Reading a minibinder interface on ParE

A tyrosine at the very end of the chain is the most distinctive residue of this site, offering both an aromatic ring and backbone for hydrogen bonding. It belongs to the target, plasmid stabilization protein ParE from Gammaproteobacteria.

Target sequence: MKPRYQLTLEAEQDLRGVFRYTLREWGSAQLERYRQALTETLNAIADGEVPRRVVSDNLPGVYVARCQHHFIFYVVPERKPPLVLAVLHERQDLVARLVERFEGY

The starting design is an 83-residue helical minibinder: SQLQQRADELTEIRKSLVEKQKPAKKIVKKLEKIVKKAQENGDDKRTKFFSKKLRKAKAKHGKLMIQKPKTEHDYRMTQLAMQ

The predicted pose of the binder on its target:
């Protein structure tokens, strides 16, 4: 079965961090609800059901979608599923964090 | 093999992106300096002209930056397919 979206290693690490924090601070019930909300948002991105909002003129082709307190940053490669580049908390300097991460590749 | 050939190709693409990204970033930094000085001098015509150049330079640098994680992801997928 083809994946509807893909994650970079860094985006996978972002999600693990979000889940560890949610479990620690809010417990397993909230973790499951948040996991489900993230999955629904990612599937909506893959289905084109979320408007593609540009994150910055400095990062052309990078789109952003919101899930509760996090922003999901992704690209849509030609003839490929969306690729998630990062999942960052809303209180972070989003563009600066993305630039710093991309320079590390 | 075709997979090994693709992996080697992606390694060279990544090297090329890194080499291109550094000069592109230097151009952005030079233009940021020019715009800041023009703003401090109240030179509105110079500020407008170089701000447009700065926006274009930032977009070029950003495109190169975004290609790196895409290339690295493709490399990882190619490596997994060879296993």
């Amino acid at each position: 079965m083809k994946p509807r979206y893909q994650l970079t290693l860094e985006a996978e690490q972002d999600l693990r961090g979000v889940f560890r924090y949610t479990l620690r601070e809010w417990g397993s019930a909230q973790l499951e609800r948040y996991r489900q909300a993230l999955t629904e948002t990612l599937n909506a991105i893959a289905d084109g059901e979320v408007p593609r909002r540009v994150v910055s003129d400095n990062l052309p082709g990078v789109y952003v979608a919101r899930c509760q307190h996090h922003f999901i940053f992704y690209v849509v490669p030609e003839r490929k599923p969306p690729l998630v580049l990062a999942v960052l908390h809303e209180r972070q300097d989003l563009v600066a964090r993305l630039v710093e991460r991309f320079e590390g590749y | 093999s075709q997979l090994q050939q693709r992996a080697d190709e992606l390694t060279e693409i990544r090297k090329s992106l890194v080499e291109k990204q550094k000069p592109a970033k230097k151009i952005v930094k030079k233009l940021e300096k020019i715009v800041k000085k023009a703003q401090e001098n109240g030179d509105d015509k110079r500020t407008k002209f170089f701000s447009k150049k700065l926006r274009k330079a930032k977009a070029k640098h950003g495109k190169l930056m975004i290609q790196k994680p895409k290339t690295e992801h493709d490399y990882r997928m190619t490596q997994l397919a060879m296993q």

All structures and binding changes here are computed, not measured. Each variant is built on the current lead, initially the starting design, and compared with it.

K20E reverses a charge on the binder's first helix, where K20 has no steady target contact. After this substitution, the model predicts a large loss in affinity. No reliable binding pose emerges, and the contacts don't explain why.

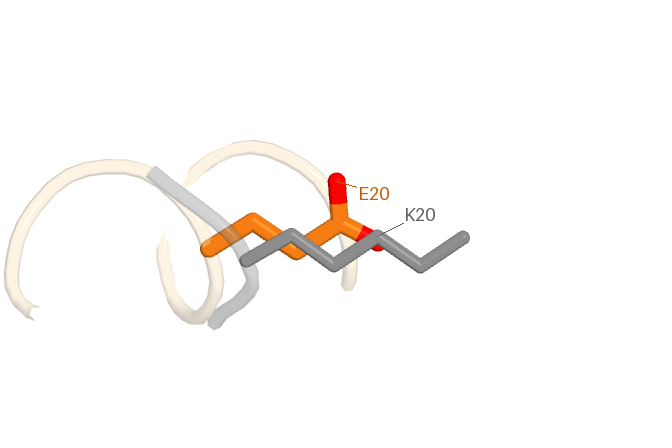
K20E, with the old side chain gray and the new one orange; target residues, blue in the close-ups, are too distant to appear here. Dashes in these pictures mark polar contacts in a single prediction; only those that persist from model to model count as bonds in the text.

K25W/H61F/M65Q/M77Q replaces K25, which forms a salt bridge with target E103, and M65, which rests on target V99 and F102. H61 has no steady partner, and M77 grazes target Q6. Think of the set as a major downgrade to predicted binding. The model cannot place the binder confidently. Losing a charge pair and making a hydrophobic contact polar could both hurt, but neither is isolated.

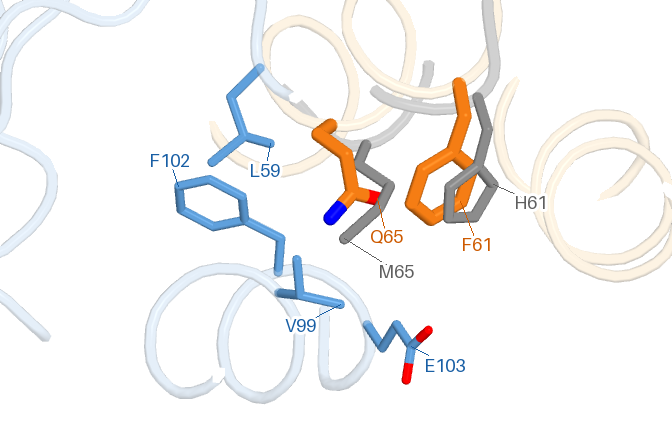
M65Q and H61F with target L59, V99, F102 and E103.

I66H changes a second-helix residue that lies against target V62. With it in place, the binder is predicted to roughly match the current lead, which stays. H66 only brushes target R4 and D47, while binder K70, T78 and Q83 reach target N43, R35 and R16, respectively. These contacts may offset the lost packing.

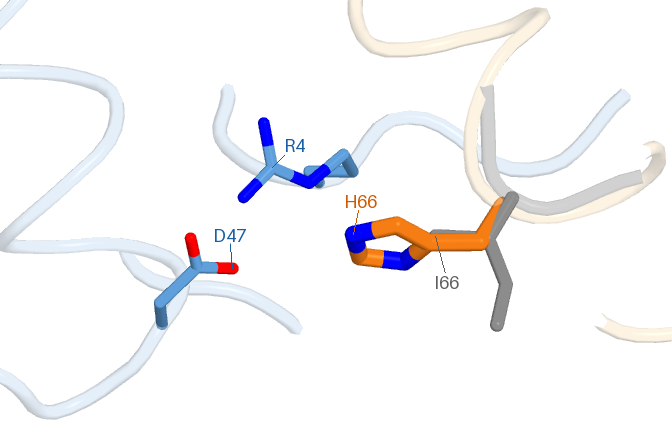
I66H with target R4 and D47.

H73L removes a second-helix histidine that hydrogen-bonds to target Q6 and sits against Q6 and L83. Predicted binding deteriorates sharply, with no dependable pose. Leucine can pack but its side chain cannot hydrogen-bond, so the polar contact or the ring's shape probably matters.

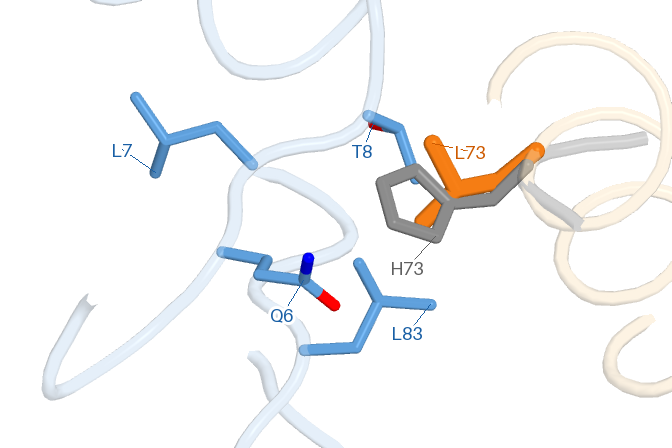
H73L with target Q6, L7, T8 and L83.

R14A/E72R/D74A/R76M changes four charged residues. R14 hydrogen-bonds to the backbone of target Y105, E72 leans on that tyrosine, D74 pairs with target K80, and R76 touches target L9 while pairing with E12. It would seem that the set leaves predicted affinity much lower. No convincing pose remains, perhaps because several polar links go at once.

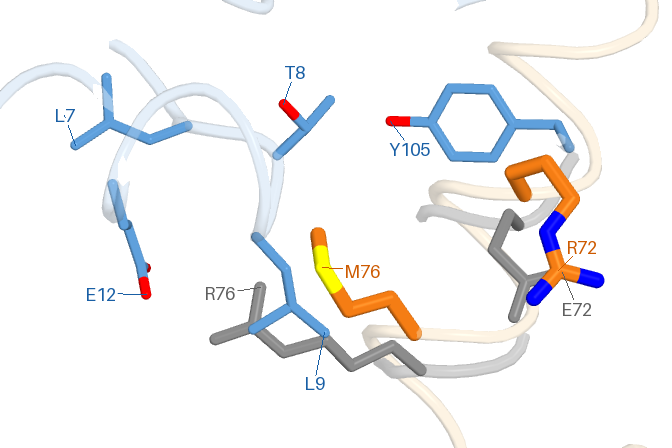
R76M and E72R with target L9, E12 and Y105.

R14H alone shortens the first-helix side chain that reaches the backbone of target Y105. After it, the binder is expected to lose much of its affinity. Its placement becomes uncertain, plausibly because histidine lacks arginine's reach and reliable positive charge near the target's C-terminus.

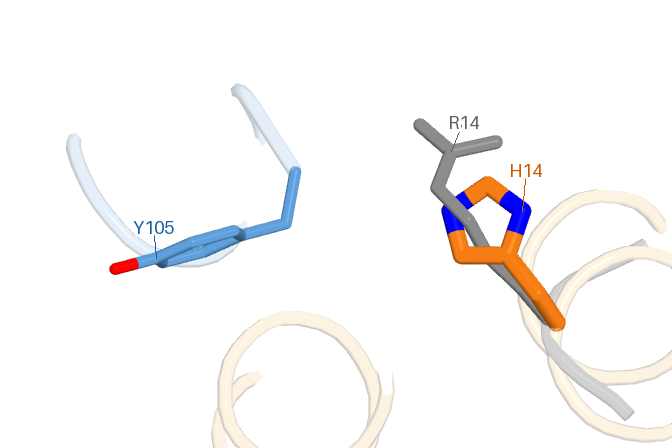
R14H with target Y105.

R76K keeps the charge of the second-helix arginine that meets target L9 and E12. Think of it as neutral for predicted binding; it is not kept. K76 retains the E12 salt bridge, the pose shifts, and binder D74 and T78 pick up target R35, possibly compensating for the lost L9 contact.

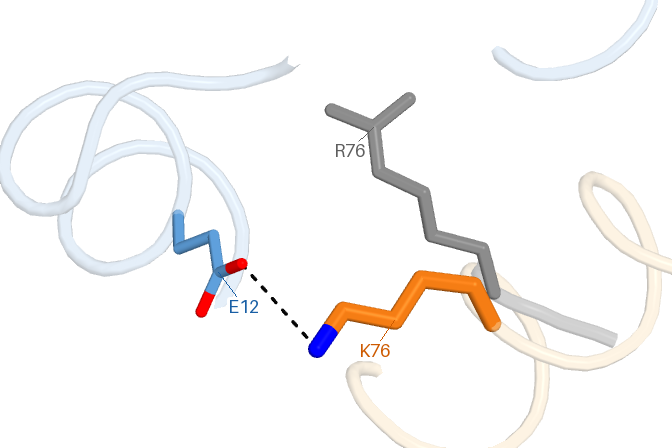
R76K with target E12.

V18I/K58N/M65Y/H73Y alters V18, which has no steady contact, and the residues touching target N58 (binder K58), V99 and F102 (M65), and Q6 and L83 (H73). With these in place, the binder falls far below the current lead in the model. There is no trustworthy pose. The tyrosines may be too bulky, though the blame cannot be divided.

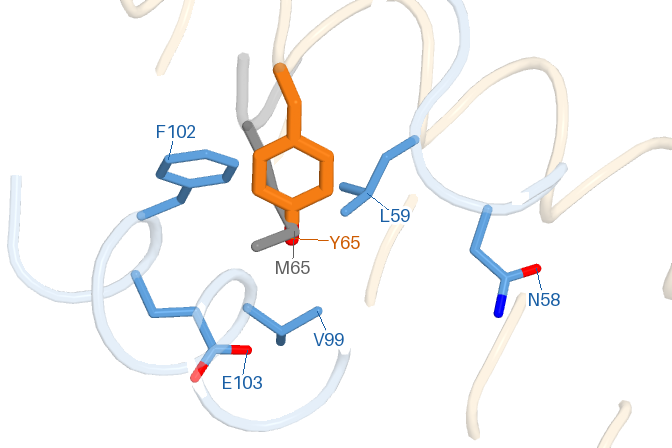
M65Y with target N58, L59, V99, F102 and E103.

R76Y puts an uncharged ring where arginine contacts target L9 and E12. Predicted binding holds about steady, and the lead is unchanged. In a shifted pose, Y76 lies on L9 without the salt bridge, suggesting that this charge pair is dispensable if packing remains.

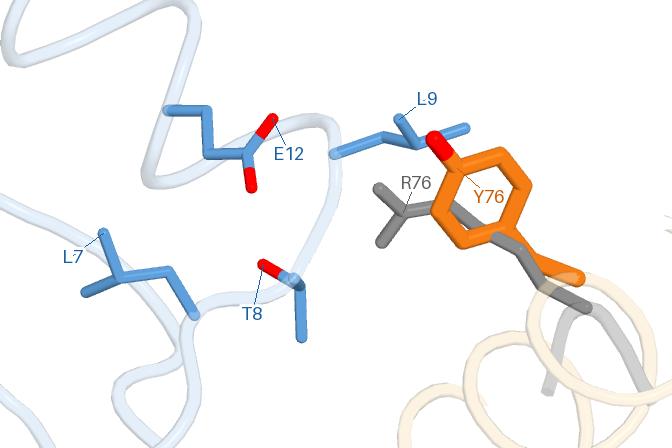
R76Y with target L7, T8, L9 and E12.

K58E reverses the charge of the second-helix lysine resting on target N58. It appears to leave computed affinity lower, and the model settles on no clear pose. Repulsion from neighboring target D57 is a reasonable guess.

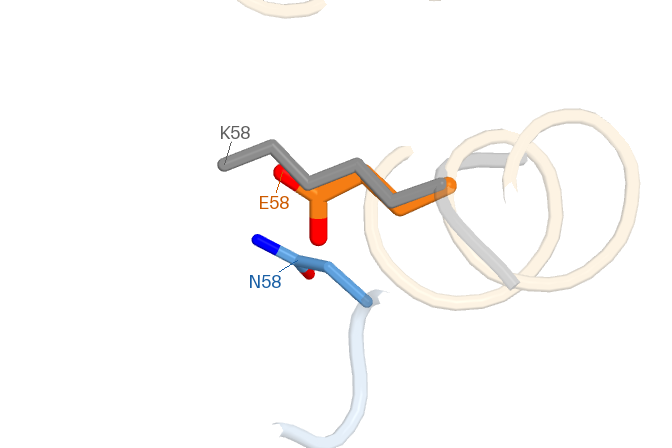
K58E with target N58.

P69V replaces a second-helix proline nestled against target L85, F102 and Y105. After it, the binder shows a large predicted gain in affinity, and this variant becomes the current lead. The pose shifts: V69 keeps F102 and Y105, and binder H61 now meets target E103. Valine restores the backbone NH that proline lacks, so it may allow a more regular helix while remaining compact and hydrophobic.

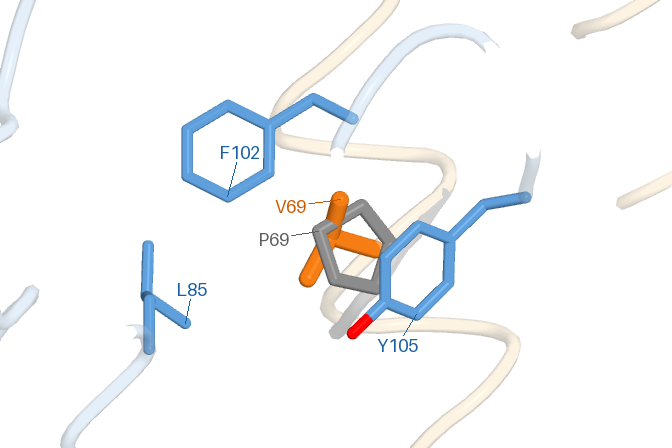
P69V with target L85, F102 and Y105.

Q21R lengthens a first-helix residue that just skims target E103. Think of it as making little difference to predicted binding; it is left behind. R21 lies against E103 and hydrogen-bonds to the backbone of target E103 and Y105. That benefit may be cancelled elsewhere, as binder R6 nears the like-charged target K80 and binder R76 loses the salt bridge it makes with target E10 in the current lead.

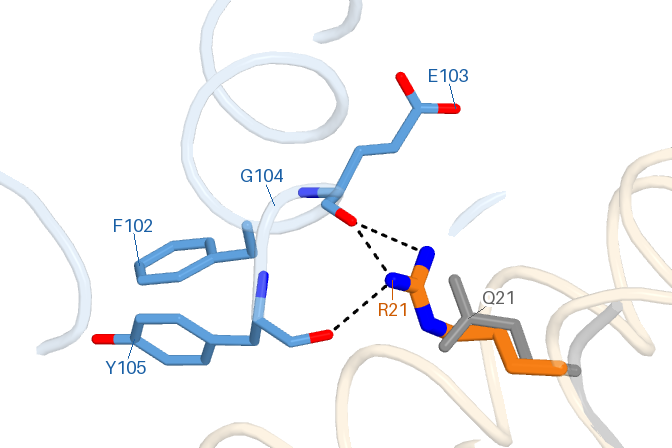
Q21R with target F102, E103, G104 and Y105.

K25E/H61S/K68G/R76K changes K25 and H61, both in contact with target E103, and R76, now on target L9 and E10. It also removes the K68 side chain, which hydrogen-bonds to the backbone of target E103 and Y105. With this set, the binder is predicted to underperform the current lead badly and has no reliable pose. Glutamate could repel E103, and glycine could loosen the helix as well as lose those bonds, but the effects are entangled.

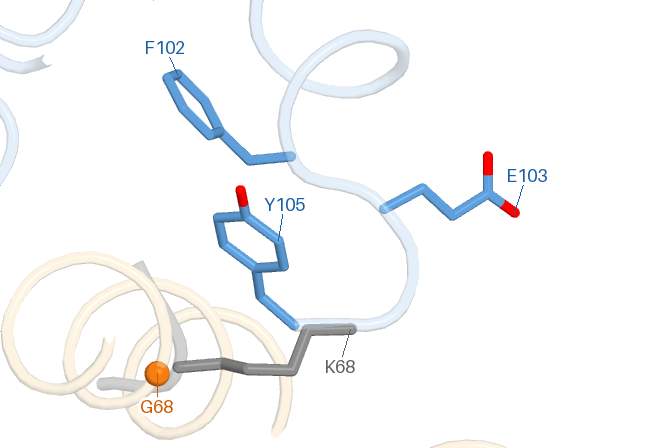
K68G with target F102, E103 and Y105.

K70I swaps out a second-helix lysine lying on target V75. Predicted binding improves, and K70I joins P69V in the current lead. I70 covers both V75 and P77 of the target, a nonpolar patch that probably suits a branched hydrocarbon better than a flexible, charged chain. Meanwhile, binder R76 trades target E10 for E12, and binder H61 leaves target E103.

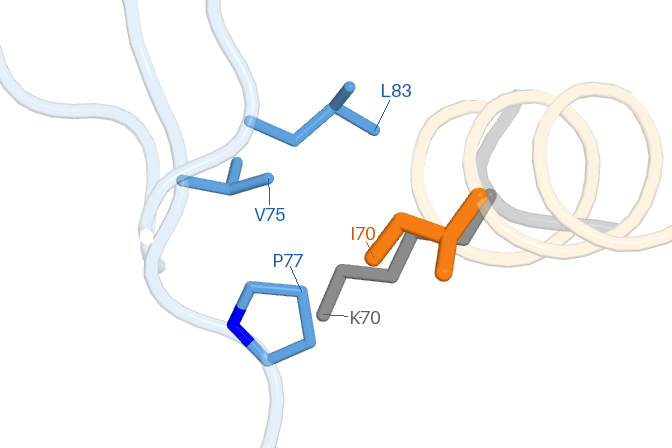
K70I with target V75, P77 and L83.

Q21R/Q67K/I70K/Q79L returns lysine to that patch. Q21 lightly touches target E103 and Y105, while Q67 and Q79 have no steady partners. It would seem that the combination leaves modelled affinity lower. R21 makes its backbone hydrogen bonds again, K67 and L79 stay unengaged, and K70 loses target P77. The reversal at 70 is the likeliest cause, given the single substitutions at 21 and 70.

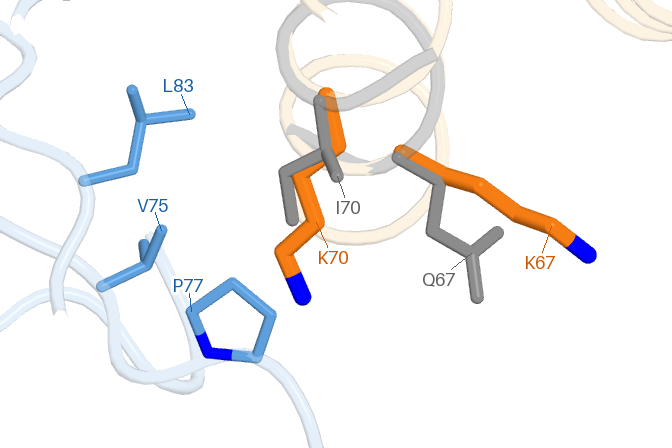
I70K and Q67K with target V75, P77 and L83.

Q21M/R55K/K58R/A59P mostly changes glancing contacts: Q21 with target E103 and Y105, R55 with target N58, and A59 with target D57, N58 and P60. K58 already rests on target N58. After these substitutions, the binder gains predicted affinity, and all four enter the current lead. M21 packs against target E103 and Y105, R58 and P59 both meet target N58, and K55 has no steady contact. Target Y105 leaves binder K68 and V69 and now lies against V18, M21 and K22. This first-helix cradle may explain the gain, but no single substitution can be credited.

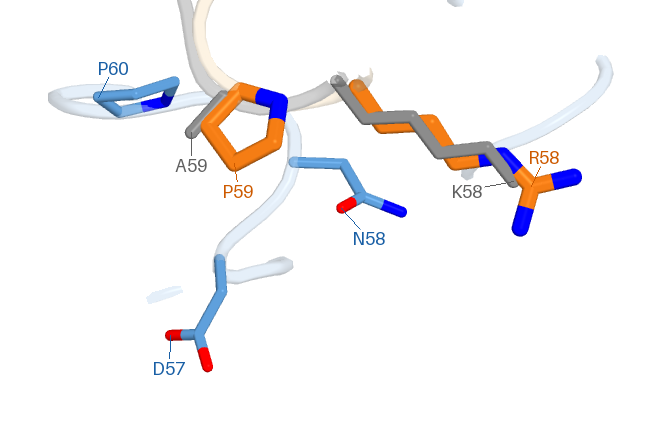
A59P and K58R with target D57, N58 and P60.

M65Y enlarges the methionine spanning target V99, F102 and E103. Think of it as a downgrade to predicted binding. Y65 touches F102 and hydrogen-bonds to its backbone but gives up the other two. Binder K25 picks up target Y105, while V18 and M21 lose it. A rigid ring apparently follows this surface less well than flexible methionine.

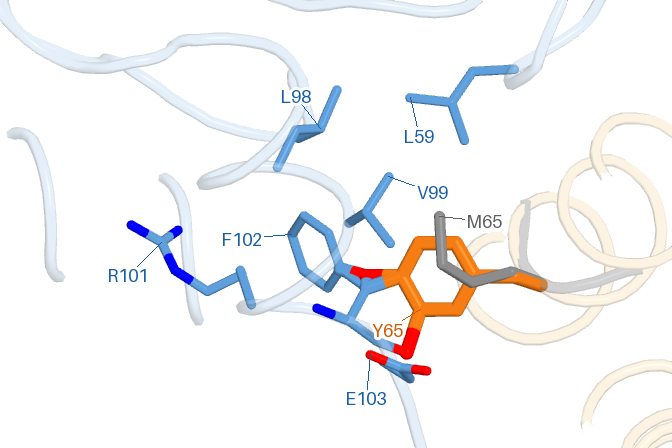
M65Y with target L59, V99, F102 and E103.

I70W puts a large aromatic where isoleucine covers target V75 and P77. With it in place, the binder is expected to underperform the current lead. W70 reaches target P77, K80 and L83 but leaves V75. Lysine and tryptophan each miss part of the V75 and P77 patch, so fit likely matters more than bulk.

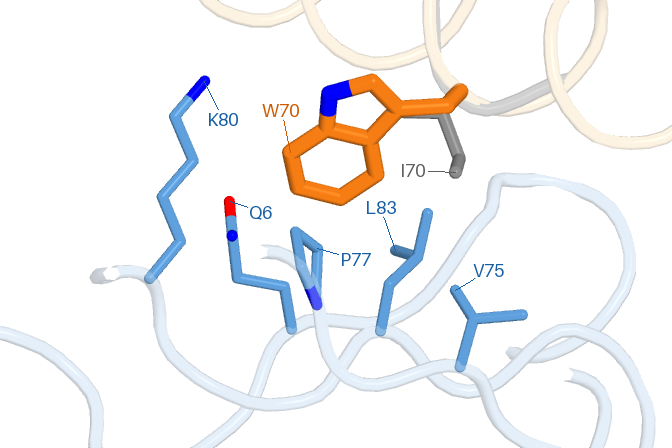
I70W with target V75, P77, K80 and L83.

K68R changes the lysine now hydrogen-bonded to the backbone of target F102 and G104. Computed binding holds roughly level, so lysine stays. R68 bonds to the backbone of target Y105 and packs against that residue, as do binder V69 and E72, while V18 and M21 let go. This looks like an exchange between comparable ways of holding the tyrosine.

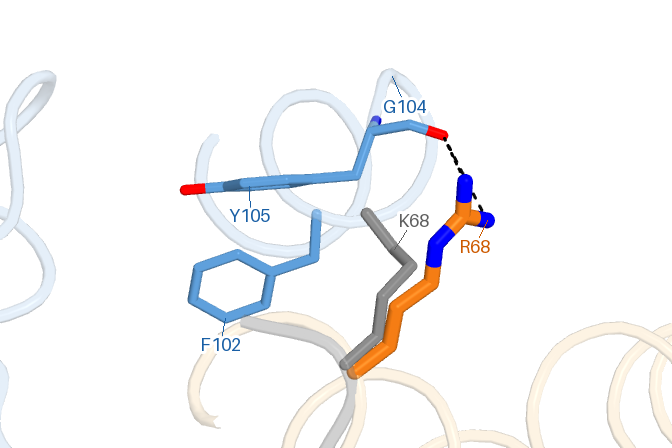
K68R with target F102, G104 and Y105.

The best design carries Q21M/R55K/K58R/A59P/P69V/K70I, has a confidently modelled interface, and is predicted to bind far better than the start: SQLQQRADELTEIRKSLVEKMKPAKKIVKKLEKIVKKAQENGDDKRTKFFSKKLKKARPKHGKLMIQKVITEHDYRMTQLAMQ

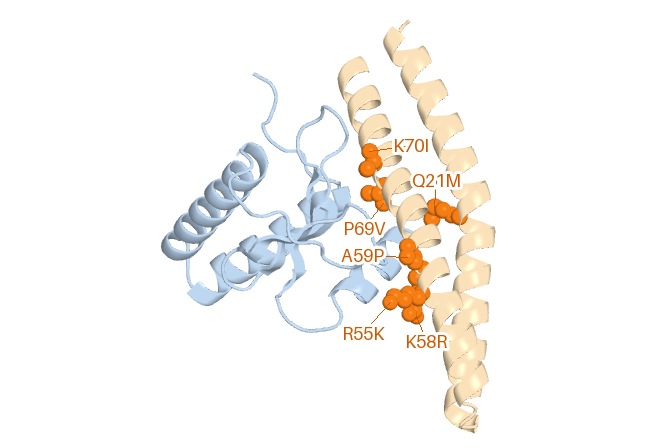
The final complex, with the target pale blue, the binder pale orange and side chains that differ from the start as orange spheres.

For this target, the predictions favor modestly sized hydrophobic side chains on the binder's second helix: methionine at 65 against target V99 and F102, valine at 69 against F102, and isoleucine at 70 across V75 and P77. Around them, they favor histidine at 73 for target Q6, lysine or arginine at 68 for the target's C-terminal backbone, and a positive residue at 58 beside target N58. Binder M21 against target Y105, K25 paired with target E103, and D74 paired with target K80 also fit, though their support comes from grouped substitutions. Position 76 accepts arginine, lysine or tyrosine in the starting design.

The predictions argue against tyrosine at binder position 65, proline at 69, tryptophan or lysine at 70, leucine at 73 and glutamate at 58. They also counsel care with binder R14 and K20: neither has a steady contact in the final interface, yet R14H and K20E each sharply reduce the starting design's predicted binding.